Biochemist: The target is a bacterial 3-hydroxyacyl-CoA dehydrogenase family protein: IPVRKEKAGYVLDSLLVPLLNAAADLAAGGYAEPEDVDKVWRIATGAPMGPFQIYDIIRLNTPYNILSHGDEHAQSLAAWLKENYIDKGRLGIASGEGFYSYKPSAD

The starting antibody Fv, numbered sequentially along each chain, is: VH: EVQLQQSGTVLARPGASVKMSCEASGYTFTGHSIHWLKKRPGQGLEWIGTIDPYDGDTSYNQRFKGKAKLTAVTSTSTAYMELSSLTNEDSAVYYCTRAILIVPWFEFIDYWGQGTTLTVSS VL: DIQMTQTTSSLSASLGDRVTISCRASQDIEYQLTWYQQKPDGTVKLLIYYSVIRASGVPSRFSGSGSGTDYSLTISNLEQEDVANYFCQQNYNLPWTFGGGTKLEIK

The two are predicted to dock like this:
């Protein structure tokens, strides 16, 4: 395991969870669609992925489990994830769909 | 625009050492790890190791420990690889690459240098 | 080390064809597979990462699929510019390891 991965992993975990929660708040609150949040994030920061793309890599069950054991607001976000994605089998890349679809397309 | 400009072709004798460079531009050099790869004709690519330019931390493939030494100079946004005690087996094309860390367990290469050819002959 | 195998070393196809290039890992790599394109001039480009995600600027006719130990790159509507060597890489464990490549030619 690269030393950078272990060190960066601690820093990323400390920042990534708040980022993902904030993104979910925007979508759950109806302020923006997941795709638009990701686009703004990529453009504004130059990052290769936005937060909802990251949700799909880490699988939605992980943030759901964390949020479901949090305070009342966190639990409302957990319910939003569960009702709109998880219960529909949209768990991320491994399930073929999450916030995005990962099926081949004809162009 | 991200670019990794590698130093030119090297001709070297067995037993010598060589230091090749990889100059980065178009991004924040200290924000991304650099990975070095070896390609010999008729063989697949081999991972040599990686350096985090922010603090100089390195990790090496066990097969290249003592052979390769990775360094970085942040003021010039340049990564270096030194190969020592050269033999004919070190004749190859060497690539520097930039990687992106997305989550703690997932890192991937998104940009490649053009490669540096090393020929070791007597 | 994880061994990556591309059993097909070369492939010949016609313009407009659909081709599939296979890559097998010696163990489960949990979708952490990357596809690269190396043009005849030697330049290497990222095509697909995390087995299914197209890199920015990659045409939608390129798609990735697979899970566990078996992964594939599919190129639809083959074009002359697709003449290249295609190789896979696992990102699951260090040392990173690469497939031997599959050279695609247009007949």

Structural biologist: Every structure and binding effect here is computed rather than measured.

Biochemist: What do heavy-chain S to W at position 59 and P to S at position 104 do?

Structural biologist: The mutant is a better predicted binder and becomes the working design. S59 has no stable contact, whereas W59 lies against target P2, V3 and R4. In CDR-H3, P104 only grazes target L12 and D13, but S104 meets G9 and hydrogen-bonds to D13 through both side chain and backbone, which proline cannot do.

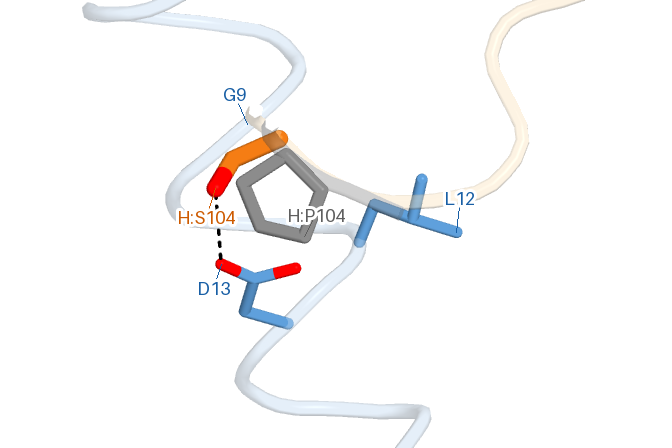
Heavy-chain P to S at position 104, old side chain gray and new orange, with target G9, L12 and D13 in blue. Here and below, any dashes link polar atoms that lie close in one sampled model; the text goes by what most predictions agree on, which may be fewer bonds.

Biochemist: How about heavy-chain D to T at position 57 and F to N at position 106, with light-chain Y to R at position 49?

Structural biologist: It underperforms badly in silico. Beforehand, heavy-chain F106 rests on target I57, light-chain Y49 brushes P48 and M49, and heavy-chain D57 holds nothing. Polar replacements may suit that hydrophobic surface poorly, but the mutant cannot be placed reliably enough to tell.

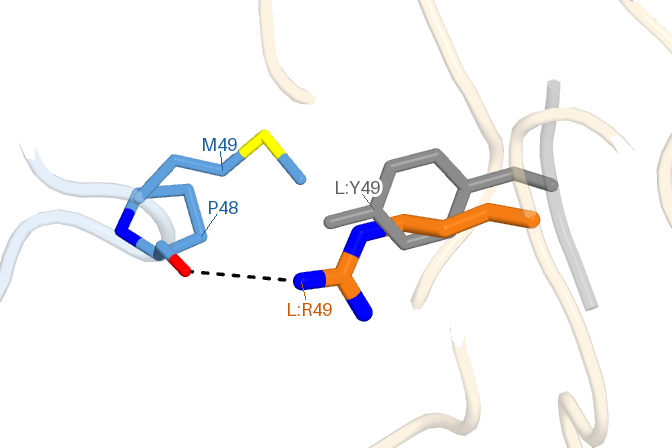
Light-chain Y to R at position 49, with target P48 and M49.

Biochemist: And heavy-chain T to D at position 50 with D to E at position 52?

Structural biologist: This outperforms the working design in silico and replaces it. In CDR-H2, T50 makes no lasting contact and D52 pairs with target R4. Afterwards, both acids form salt bridges with target K5, so complementary charge plausibly helps.

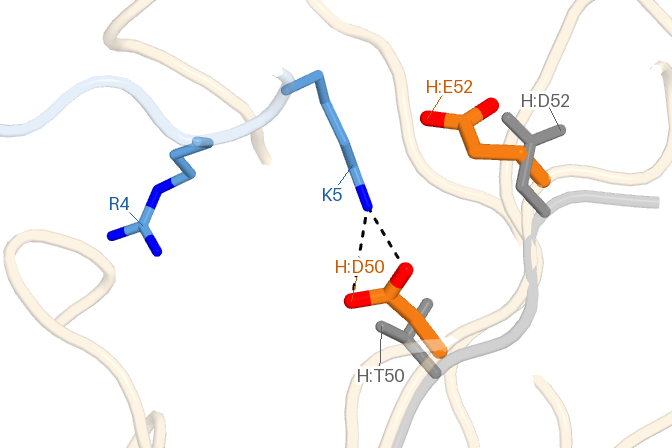
Heavy-chain T to D at position 50 and D to E at position 52, with target R4 and K5.

Biochemist: What about heavy-chain W to Y at position 59 and I to V at position 102?

Structural biologist: Predicted binding is about level, so the working design stays. Y59 loses tryptophan's contact with target K5, while the smaller V102 still reaches target M49.

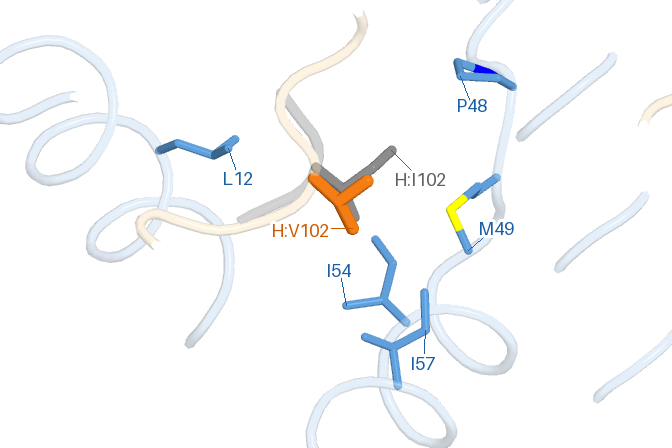
Heavy-chain I to V at position 102, with target L12, P48, M49, I54 and I57.

Biochemist: Take heavy-chain H to Q at position 35 and W to D at position 105.

Structural biologist: That is a far poorer predicted binder. H35 only skims target K5, but W105 covers target I1, I57 and I58. A carboxylate among those isoleucines is the likelier problem, though the mutant has no trustworthy binding geometry to confirm it.

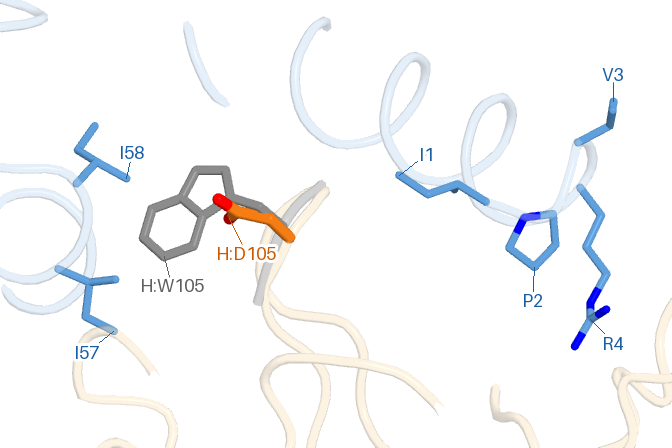
Heavy-chain W to D at position 105, with target I1, P2, V3, R4, I57 and I58.

Biochemist: What follows from heavy-chain V to T at position 103 and E to G at position 107?

Structural biologist: The pair underperforms in silico. T103 keeps valine's contact with target L16 but brings a hydroxyl to a greasy spot, and G107 gives up a salt bridge with target K5. Either could cost something.

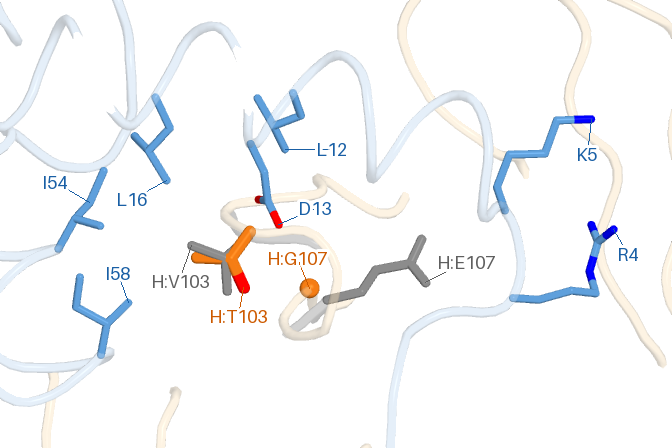
Heavy-chain V to T at position 103 and E to G at position 107, with target R4, K5, L12, D13, L16, I54 and I58.

Biochemist: And heavy-chain E to Y at position 52 with W to S at position 59?

Structural biologist: It performs much the same in silico and is not kept. Y52 trades the salt bridge with target K5 for contact with A8, and S59 mostly lets go of K5. Neither original side chain seems essential.

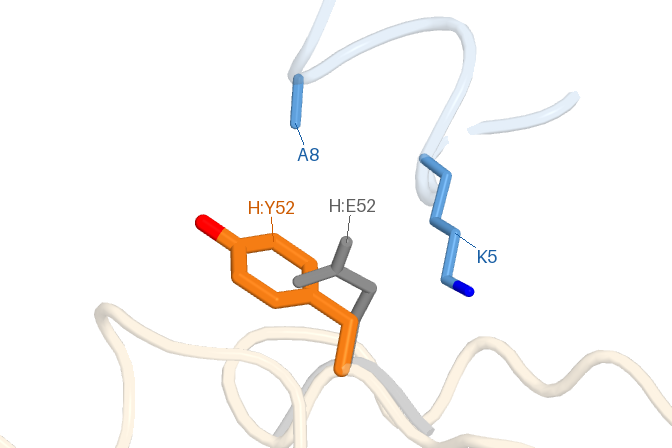
Heavy-chain E to Y at position 52, with target K5 and A8.

Biochemist: How do heavy-chain E to R at position 107 and light-chain I to R at position 53 fare?

Structural biologist: They make a much poorer predicted binder. Heavy-chain R107 sits near target R4, and both its own former salt bridge to K5 and that of heavy-chain D50 disappear. Light-chain R53 leaves target I57 and I93 for Q53, close to R42. Repulsion between positive charges probably contributes.

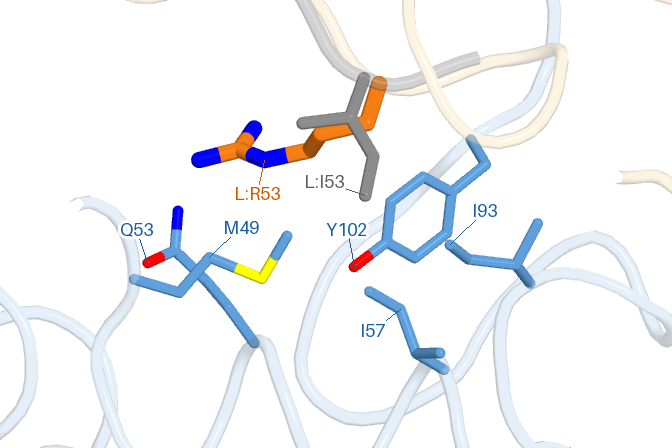
Light-chain I to R at position 53, with target M49, Q53, I57, I93 and Y102.

Biochemist: What about heavy-chain W to S at position 59 with light-chain E to D at position 30?

Structural biologist: This is a better predicted binder and the new working design. In CDR-L1, E30 hardly reaches target I1 and R59, whereas the shorter D30 forms a salt bridge with R59, a possible source of the gain. Heavy-chain S59 loosens the contact with target K5, and heavy-chain E107 shifts from K5 to R4.

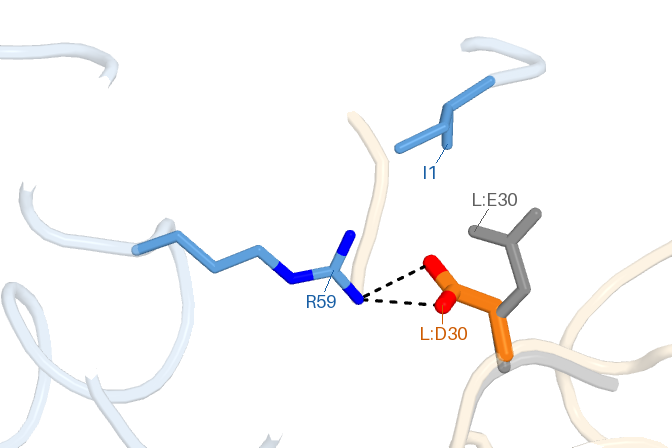
Light-chain E to D at position 30, with target I1 and R59.

Biochemist: Consider heavy-chain I to N at position 100, with light-chain Y to V at position 49 and Y to S at position 92.

Structural biologist: The trio outperforms in silico and is carried forward. Heavy-chain N100 and light-chain V49 keep their predecessors' contacts with target P48 and M49, respectively, while light-chain S92 drops a faint one with P2. Heavy-chain F108 now settles on P48 and M49, and light-chain I53 reaches M49, although heavy-chain F106 leaves I57. Smaller side chains may let their neighbors close in.

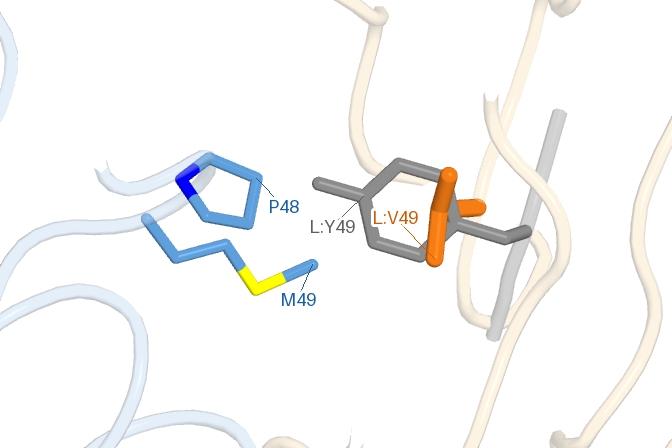
Light-chain Y to V at position 49, with target P48 and M49.

Biochemist: And heavy-chain D to E at position 57 with light-chain D to E at position 30?

Structural biologist: The prediction hardly moves, and the working design stands. Heavy-chain D57 merely brushes target K5, and neither glutamate finds a partner. Light-chain D30 has already lost its salt bridge in the working design, so there seems little to lose.

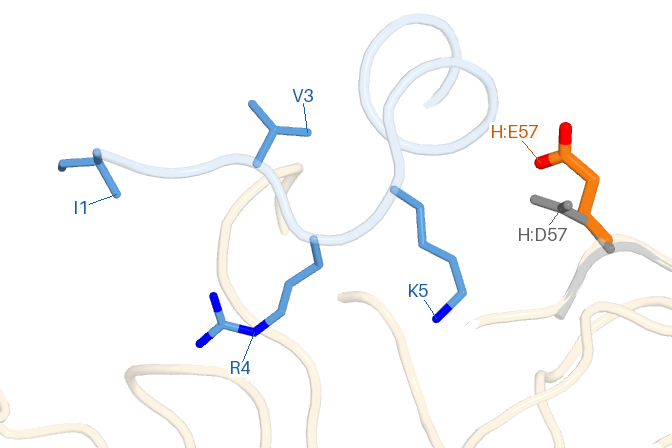
Heavy-chain D to E at position 57, with target I1, V3, R4 and K5.

Biochemist: What of heavy-chain T to N at position 58, N to W at position 100 and V to D at position 103?

Structural biologist: In silico, this underperforms by a wide margin. Position 58 stays out of contact, and W100 spreads from target P48 onto G46 and A47. D103 abandons target L16 and lies near D13, suggesting a penalty for pairing acids. Heavy-chain I102 also loses target M49.

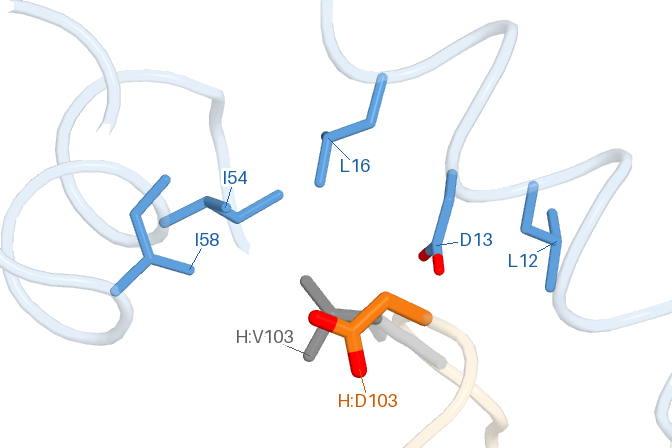
Heavy-chain V to D at position 103, with target L12, D13, L16, I54 and I58.

Biochemist: How about heavy-chain S to L at position 59 and light-chain Y to L at position 50?

Structural biologist: The result is a poorer predicted binder. Heavy-chain L59 gains only a glancing contact with target R4, and light-chain L50 meets I57 and I93 as tyrosine does. The cost may be indirect: heavy-chain I102 loses target I54, heavy-chain F108 loses M49, and light-chain Y31 moves its hydrogen bond from the backbone of A94 to that of I57.

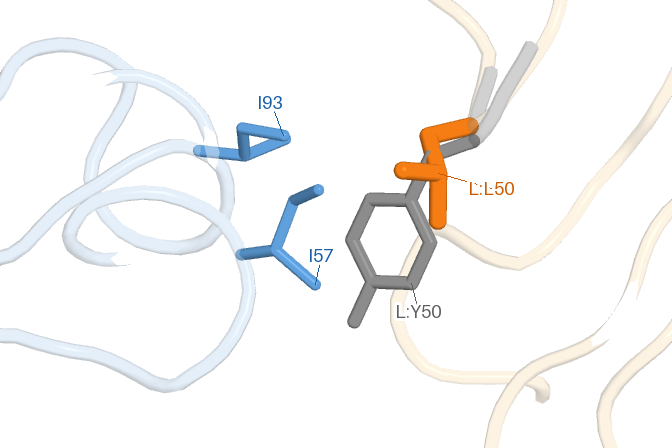
Light-chain Y to L at position 50, with target I57 and I93.

Biochemist: And heavy-chain V to A at position 103 with light-chain Y to F at position 50?

Structural biologist: That underperforms in silico. Light-chain F50 preserves the contacts with target I57 and I93, but heavy-chain A103 seems too short to rest against L16. Heavy-chain I102 and light-chain I53 both lose target M49.

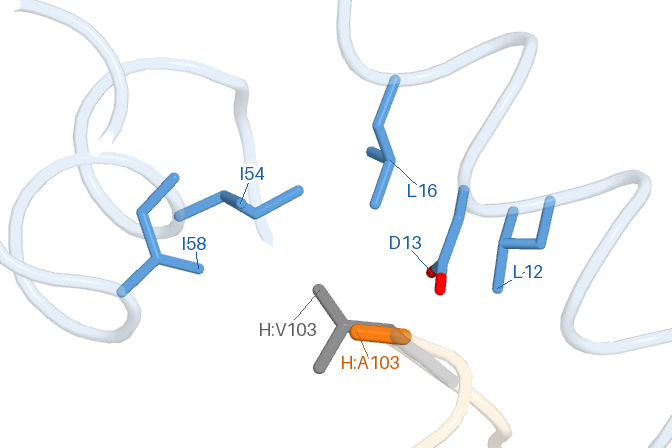
Heavy-chain V to A at position 103, with target L12, D13, L16, I54 and I58.

Biochemist: What happens with heavy-chain D to W at position 55 and V to W at position 103?

Structural biologist: It is a poorer predicted binder. W55 swaps a marginal contact with target R4 for K7 and A8. W103 extends beyond target L16 to I54, I57 and I58, while heavy-chain W105 loses those last two, so the added bulk apparently displaces a useful neighbor.

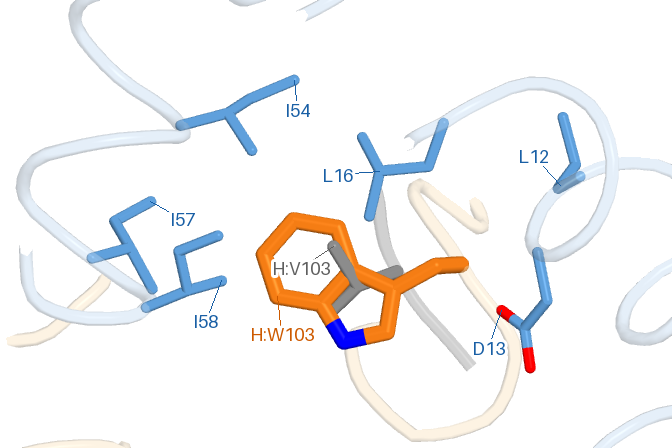
Heavy-chain V to W at position 103, with target L12, D13, L16, I54, I57 and I58.

Biochemist: Which design comes out best overall?

Structural biologist: The working design, a far better predicted binder than the start, with a confidently modelled interface. It carries heavy-chain D50, E52, N100 and S104, and light-chain D30, V49 and S92: VH: EVQLQQSGTVLARPGASVKMSCEASGYTFTGHSIHWLKKRPGQGLEWIGDIEPYDGDTSYNQRFKGKAKLTAVTSTSTAYMELSSLTNEDSAVYYCTRANLIVSWFEFIDYWGQGTTLTVSS VL: DIQMTQTTSSLSASLGDRVTISCRASQDIDYQLTWYQQKPDGTVKLLIVYSVIRASGVPSRFSGSGSGTDYSLTISNLEQEDVANYFCQQNSNLPWTFGGGTKLEIK

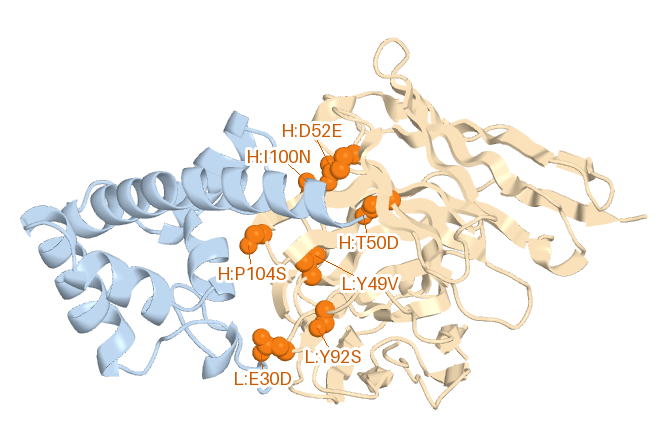
The whole final complex, target pale blue and binder pale orange, with side chains that differ from the start as orange spheres.

Biochemist: So what does this target want from a binder?

Structural biologist: The predictions favor hydrophobic coverage with a few polar anchors, though mutations always come in groups, so individual roles are inferred. Heavy-chain CDR-H3 carries much of the interface: L101 on target A8 and L12, a branched aliphatic residue at 102 on M49, V103 on L16, W105 on I57 and I58, and F108 on P48 and M49. Light-chain Y31, V49, Y50, V52 and I53 cover the patch formed by target M49, I57, I93, A94 and Y102. The favored anchors are heavy-chain S104, hydrogen-bonding to target D13, and an acid at heavy-chain 50 facing K5.

The predictions disfavor charges on the hydrophobic patches, positive residues near target R4 or R42, and an acid beside D13. At heavy-chain 103, every mutant with a smaller, larger or more polar residue underperforms in silico, so valine appears the best fit.